A proline on a helix of the DUF721 domain-containing protein from Burkholderiales sits at the middle of this binding site, with charged residues around it and a strand alongside. The binder is a nanobody.

Target sequence: MTPDALRIEEAISRSTPLARLQHLLKESQARLAVVRSVVPPALGPHLKPGPIDEAGWTLLVANAAVGAKVRQLLPRLEDALRARGMQVTAIRIRVQ

Starting nanobody: EVQLLESGGGEVQPGGSLRLSCAASGFAVSDAIMSWYRQAPGKQREWVSTIETDGSTEYAESVKGRFTISRDNAKNTLYLQMSSLRAEDTAVYYCAAILELGDSNVYRVYWGQGTLVTVKP

Predicted structure:
């Protein structure tokens, strides 16, 4: 194996964490845009995008009452996300 | 393993009644937010009714006064009693469970396979 081939493999390994973080941030923002298009308009300003990790996607909510409403809406949110090609298997709802 | 199995669908005349059942396994229905959804041909799946963990209920405007959601915790089964059925109620009906995973505040949605309700003239 040539030194250049080893450097290419090493560079891909080093850039994967940064590229993954940038992708996850962009993905979280895109998910929130879909969610806002489905929820009642008054609810949208109370939602913020959170991280995507092994536990799932975090959706930040302004307070417990907003959280309760989002929980009730989760099947609708999942359907809308799936229609846009986004596979969301678990959602953490966190009060900010 | 969480599983949901709907039954009770069929053909019915306008004005008729049906009772749908959703047998749950892998969790207690009393620990979940349980919902019915329906999907008519060529349309997006739409919300029908929800029963919260505390037993409170909510209905889509199009079904209020005609449909009743309930659960039997001993049989671990969710029900939808449908009355005064109309042609527009023709759809595949799905049971949905919203469960908090072992981690606090993390939720997952589970779906059944659906049961067909056809209201014929």
């Amino acid at each position: 194996m040539t030194p250049d081939a080893l450097r290419i493999e090493e560079a891909i390994s080093r850039s994967t964490p940064l590229a993954r973080l940038q992708h996850l941030l962009k993905e979280s923002q895109a998910r929130l845009a879909v969610v806002r298009s489905v929820v009642p308009p008054a609810l949208g300003p109370h939602l913020k995008p959170g991280p995507i990790d092994e536990a799932g996607w975090t959706l930040l909510v302004a307070n417990a009452a907003v959280g309760a409403k989002v929980r009730q809406l989760l099947p609708r949110l999942e359907d809308a996300l799936r229609a846009r090609g986004m596979q969301v298997t678990a959602i953490r709802i966190r009060v900010q | 393993e969480v599983q949901l199995l709907e039954s009770g669908g069929g053909e019915v005349q306008p004005g008729g009644s049906l009772r749908l059942s959703c047998a749950a396994s892998g969790f207690a229905v009393s620990d979940a937010i349980m919902s019915w959804y329906r999907q008519a041909p060529g349309k997006q799946r739409e919300w029908v009714s929800t029963i919260e963990t505390d037993g409170s209920t909510e209905y889509a405007e199009s079904v209020k006064g005609r449909f009743t959601i309930s659960r039997d915790n001993a049989k671990n089964t969710l029900y939808l009693q449908m009355s005064s059925l109309r042609a527009e109620d023709t759809a595949v009906y799905y049971c949905a469970a919203i469960l908090e995973l072992g981690d606090s505040n993390v939720y997952r949605v589970y779906w059944g396979q659906g049961t067909l309700v056809t209201v014929k003239p």

Every structure and every change in binding described here is a computer prediction, with no experiment behind it. Residues are numbered sequentially along each chain, not by an antibody scheme.

At the start, that proline, Pro75, is surrounded by the binder's framework residues Tyr37 and Trp111 and its CDR3 residues Ile98 and Val109. CDR3 also pairs with the target strand through backbone hydrogen bonds. Each step makes one replacement in the baseline, the best design so far, and is compared with it.

What does Val109Ile do, lengthening a CDR3 valine that rests on the target's Leu74, Pro75 and Glu78?

The predicted effect is strongly negative, and valine stays. The nanobody can no longer be placed reliably, so there are no new contacts to interpret. Isoleucine adds only one carbon, which suggests that this spot is sensitive to shape.

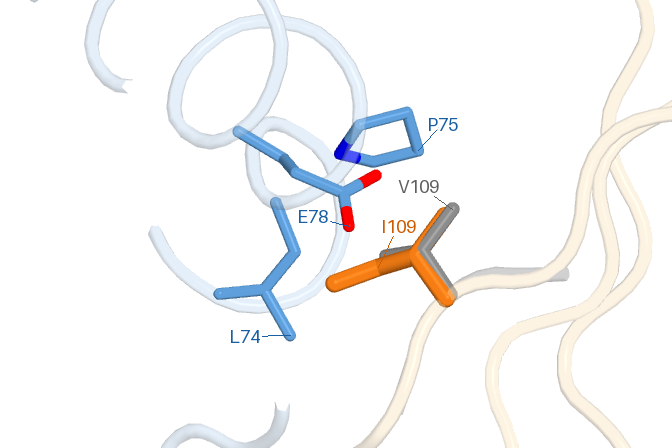
Val109Ile, with the old side chain in gray, the new one in orange, and target residues Leu74, Pro75 and Glu78 in blue. Throughout, dashed lines are the polar contacts of just the one model drawn; some don't hold up in repeat predictions, and the text doesn't count them.

How does Ile98Tyr fare, putting an aromatic ring where a CDR3 isoleucine touches the target's Pro75?

The modelled interface deteriorates sharply, and the baseline is unchanged. No dependable arrangement of the two chains emerges. The ring may be too bulky for the space beside the helix.

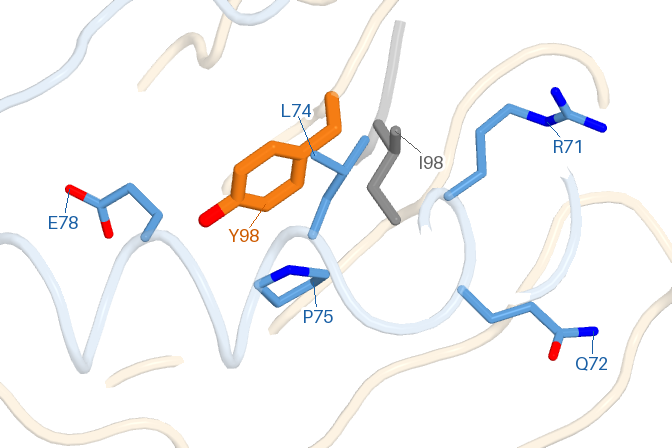
Ile98Tyr beside target residues Arg71, Gln72, Leu74, Pro75 and Glu78.

And Val106Leu, where CDR3 lies against Ala90 and Arg92 of the target strand?

The modelled interface improves, and Leu106 joins the baseline. It keeps both contacts and adds the target's Ile91, while the binder's Ser104 gains a backbone hydrogen bond to Arg92. The longer side chain probably helps the loop settle along the strand.

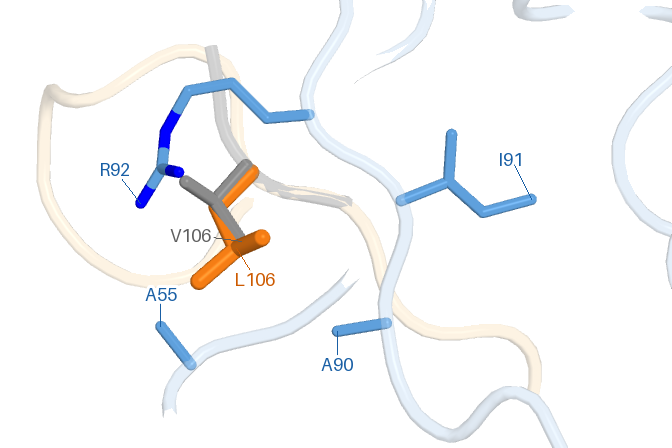
Val106Leu with target residues Ala55, Ala90, Ile91 and Arg92.

What follows from Ile98Val, which shortens the isoleucine lying on the target's Pro75?

The predicted effect is positive, so Val98 is carried forward with Leu106. Valine touches the target's Leu74 as well as Pro75, and the binder's Trp111 now reaches Asp79. A smaller residue may let the helix sit closer, which would also fit the result with tyrosine.

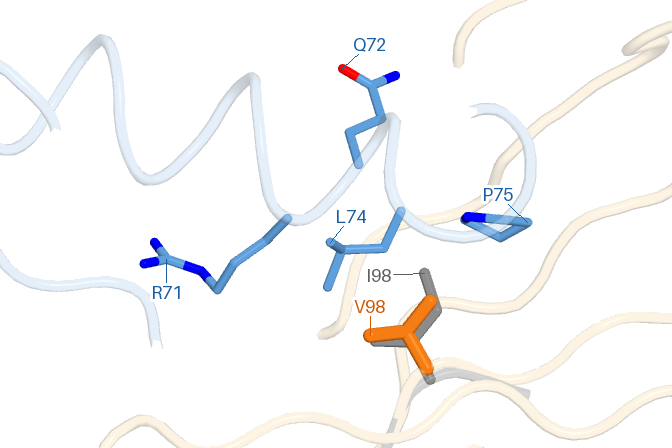
Ile98Val among target residues Arg71, Gln72, Leu74 and Pro75.

What about Ile33Phe in CDR1, where isoleucine leans on the target's Arg71?

The predicted effect is neutral, and Ile33 is retained. Phenylalanine leans on the same arginine, so either hydrophobic side chain seems able to supply this contact.

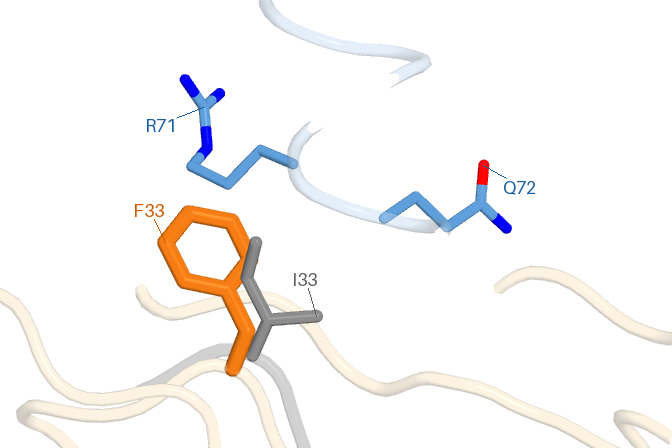
Ile33Phe near target residues Arg71 and Gln72.

How does the site respond to Val109Trp, a large ring system in place of the valine on the target's Leu74, Pro75 and Glu78?

The modelled interface deteriorates, and the replacement is dropped. Tryptophan keeps those partners and spreads onto the target's Val88, Thr89, Ala90 and Ile91, while the binder's Leu106 reaches Ala55. However, the binder's Tyr37 loses a hydrogen bond to the Arg76 backbone, and Trp111 leaves Asp79. Accommodating the ring may disturb the framework's hold on the helix, a cost that extra contacts do not repay.

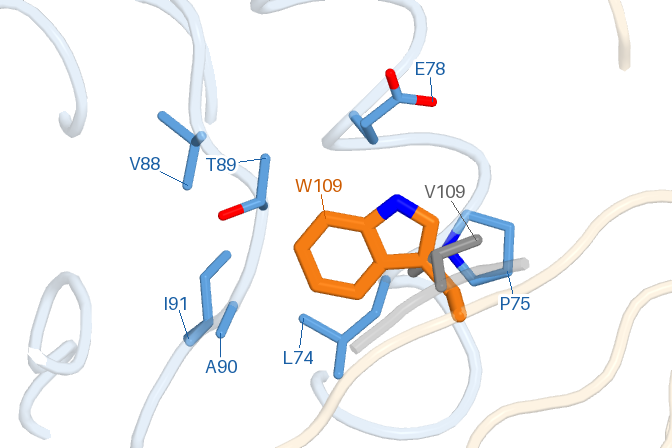
Val109Trp with target residues Leu74, Pro75, Glu78 and Val88 through Ile91.

What happens with Ala96Ile, which enlarges a CDR3 alanine in contact with the target's Pro75?

The predicted effect is negative, so alanine remains. Isoleucine still touches the proline, but the binder's Trp111 loses its contact with Asp79. The added bulk plausibly holds the helix away from the nanobody.

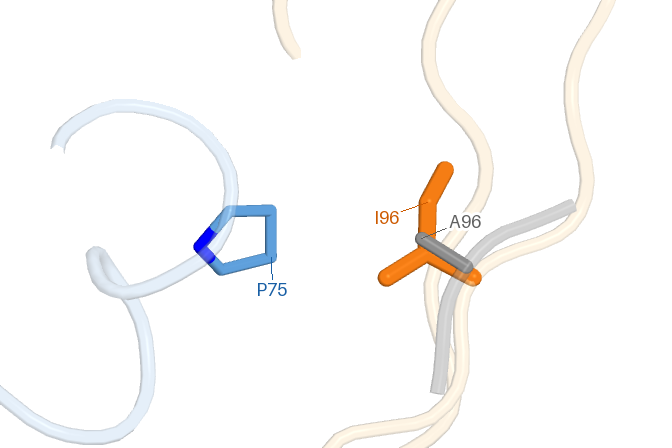
Ala96Ile next to the target's Pro75.

What comes of Val98Arg, bringing a positive charge to where valine meets the target's Leu74 and Pro75?

The modelled interface deteriorates severely, and Val98 stays. The complex has no trustworthy predicted geometry. A long, charged side chain is probably ill suited to this nonpolar spot, where the smallest residue tried does best.

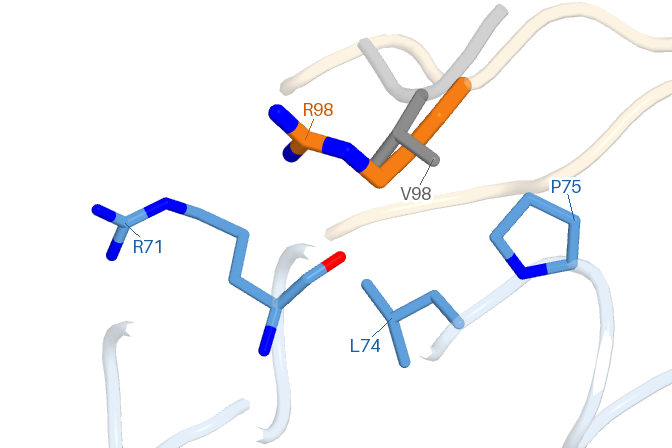
Val98Arg with target residues Arg71, Leu74 and Pro75.

And Val109Lys, given that this valine touches the target's acidic Glu78 as well as Leu74 and Pro75?

Here the predicted effect is large and negative, leaving the baseline as it is. Lysine forms salt bridges with Glu78 and Asp79 and a hydrogen bond to the Pro75 backbone, but gives up the packing on Leu74 and Pro75 and approaches the target's like-charged Arg82. The binder's Tyr37 trades Pro75 and its bond to Arg76 for Asp79, and Ile33 shifts from Arg71 to Pro75. The charge pairs apparently cannot make up for valine's nonpolar fit.

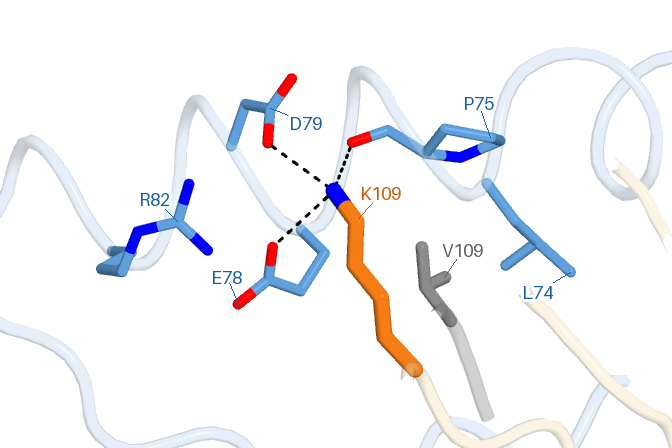
Val109Lys with target residues Leu74, Pro75, Glu78, Asp79 and Arg82.

What does Tyr107Gln do to a CDR3 position whose ring lies against the target's Arg71, Leu74 and Ile93, and whose backbone pairs with Ile91?

The modelled interface deteriorates greatly, so tyrosine is kept. Glutamine has the same partners and the same backbone bond, although the binder's Leu106 slips off Ile91. The contacts alone hardly explain so large a loss. A flexible, polar amide presumably covers the hydrophobic surface between helix and strand less well than a broad ring.

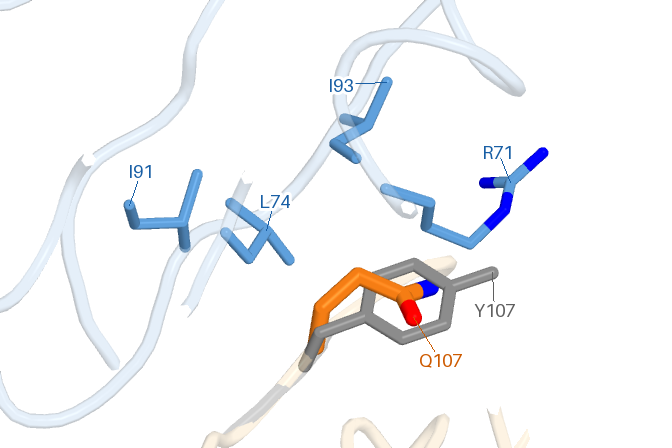
Tyr107Gln among target residues Arg71, Leu74, Ile91 and Ile93.

How does Thr50Ser turn out, removing a methyl group from a CDR2 residue that rests on the target's Gln72?

The modelled interface is about as good as before, and Thr50 stays. Serine only grazes Gln72, which suggests that this packing contributes little.

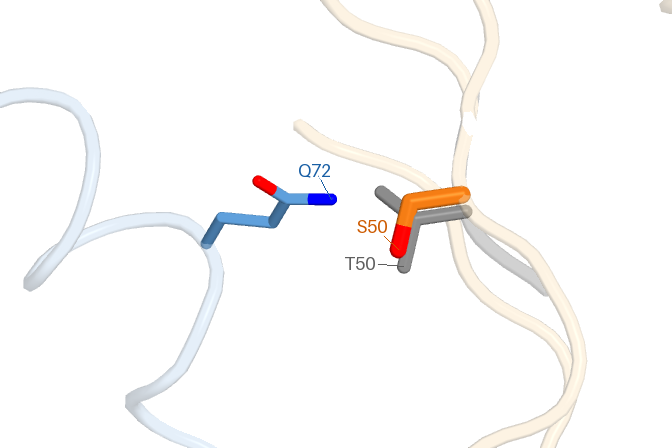
Thr50Ser beside the target's Gln72.

What of Val109Leu, which moves the branch point outward in the side chain facing the target's Leu74, Pro75 and Glu78?

A strongly negative predicted effect keeps valine in the baseline. Leucine holds all three contacts and adds packing and a backbone hydrogen bond with the target's Thr89, while the binder's Ser104 loses its bond to Arg92. CDR3 may have to shift to make room. Since tryptophan costs less than leucine or isoleucine, exact shape seems to matter more than size alone.

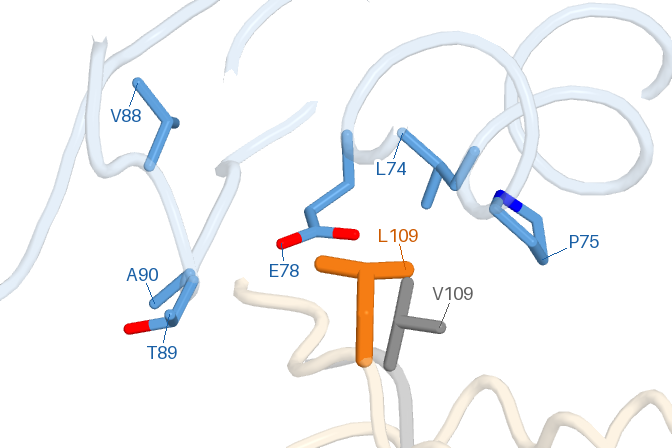
Val109Leu with target residues Leu74, Pro75, Glu78 and Val88 through Ala90.

What is the result of Glu52Ser in CDR2, where glutamate just brushes the target's Gln72?

There is no appreciable predicted effect, and Glu52 is retained. Serine makes a hydrogen bond to Gln72, while the binder's Tyr37 loses its bond to the Arg76 backbone. The two changes may offset each other, or both may be minor.

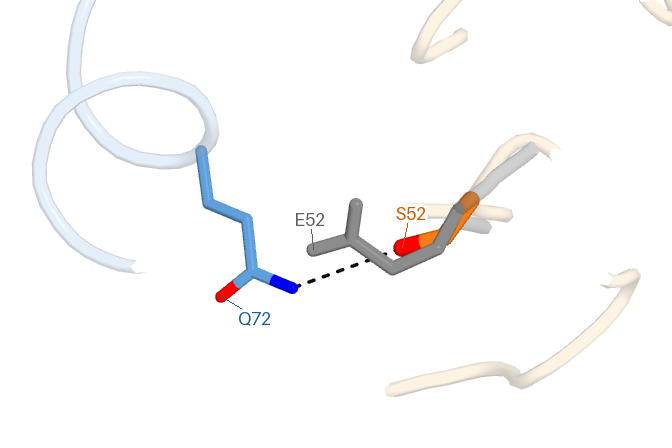
Glu52Ser near the target's Gln72.

How does Arg108Asp fare, reversing the charge of a CDR3 residue in glancing contact with the target's Thr89?

The modelled interface deteriorates, and arginine stays. Aspartate touches the target's Ala90 but lies near its Glu78, and the bond from the binder's Tyr37 to Arg76 disappears. Repulsion between the two acids is a likely cause.

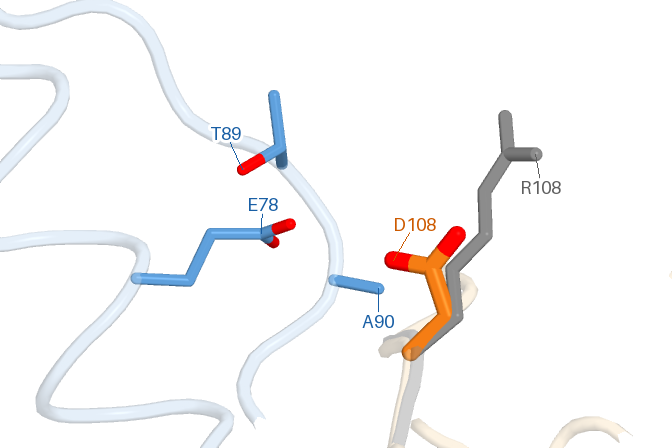
Arg108Asp with target residues Glu78, Thr89 and Ala90.

And Glu58His, replacing a CDR2 glutamate that makes a hydrogen bond to the target's Gln72?

The predicted effect is essentially neutral, so the baseline keeps Glu58. Histidine loses the bond and makes only faint contact with Gln72, implying that little depends on this interaction.

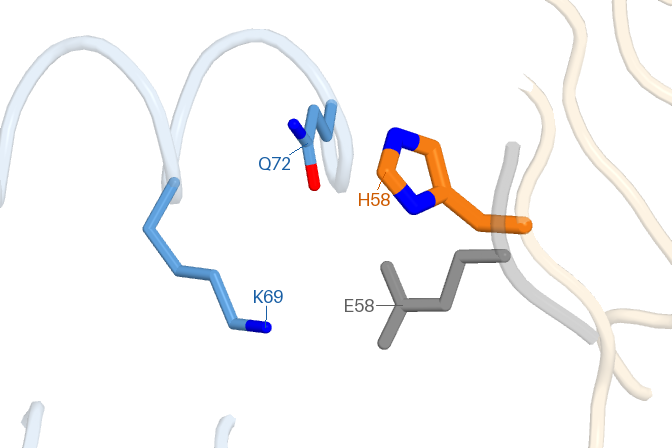
Glu58His beside target residues Lys69 and Gln72.

What happens with Tyr107Leu, an aliphatic side chain in place of the ring on the target's Arg71, Leu74 and Ile93?

The predicted effect is negative, and Tyr107 remains. Leucine preserves those contacts and the backbone pairing with Ile91, but the binder's Leu106 loses Ile91 and its Tyr37 loses the bond to Arg76. Leucine costs less than glutamine, suggesting that hydrophobic character does part of tyrosine's job and the large, flat ring does more.

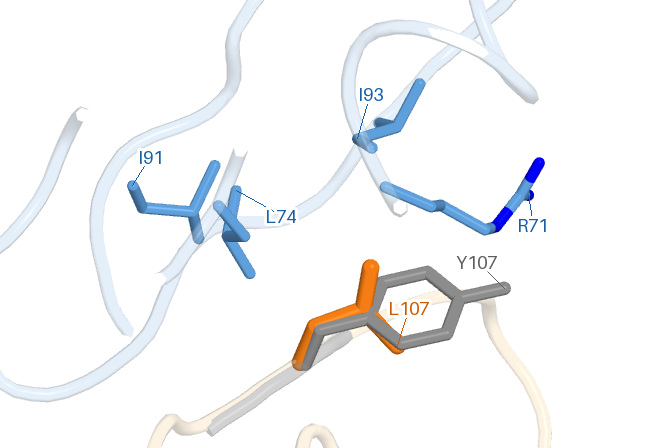
Tyr107Leu among target residues Arg71, Leu74, Ile91 and Ile93.

Which design ranks highest overall?

It is Ile98Val/Val106Leu, whose modelled interface is greatly improved over the start.

Final nanobody: EVQLLESGGGEVQPGGSLRLSCAASGFAVSDAIMSWYRQAPGKQREWVSTIETDGSTEYAESVKGRFTISRDNAKNTLYLQMSSLRAEDTAVYYCAAVLELGDSNLYRVYWGQGTLVTVKP

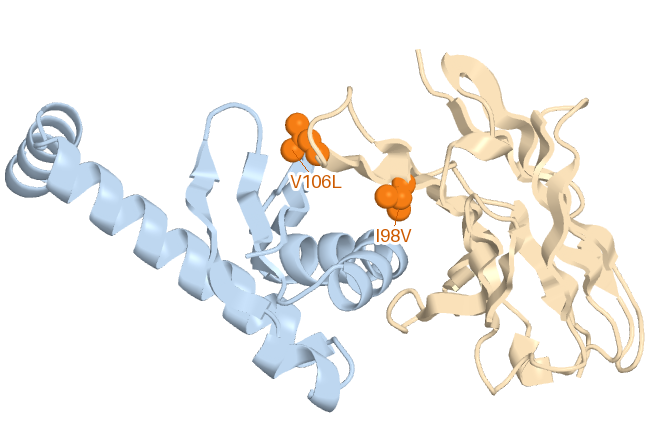
The whole final complex, with the target in pale blue, the binder in pale orange, and the Val98 and Leu106 side chains as orange spheres.

What does this target want from a binder?

The predictions favor a close, nonpolar fit around the target's Leu74 and Pro75, made by the binder's small Ala96, Val98 and Val109 and flanked by its aromatic Tyr37 and Trp111. Along the target strand from Ala90 to Ile93, they favor backbone pairing through the binder's Asn105 and Tyr107, leucine over valine at 106, and a tyrosine ring at 107 spanning helix and strand. The framework contacts, including a salt bridge from the binder's Arg45 to the target's Asp79, appear in both the starting and final models, though no replacement tests them directly.

The predictions disfavor extra bulk at binder positions 96, 98 and 109, long charged side chains at 98 and 109, loss of the ring at 107, and an acid at 108 near the target's Glu78. Binder positions 33, 50, 52 and 58, facing the target's Arg71 and Gln72, each tolerate the one replacement tried without benefiting from it. Added contacts and salt bridges bring no predicted gain when they come at the expense of the fit around the proline.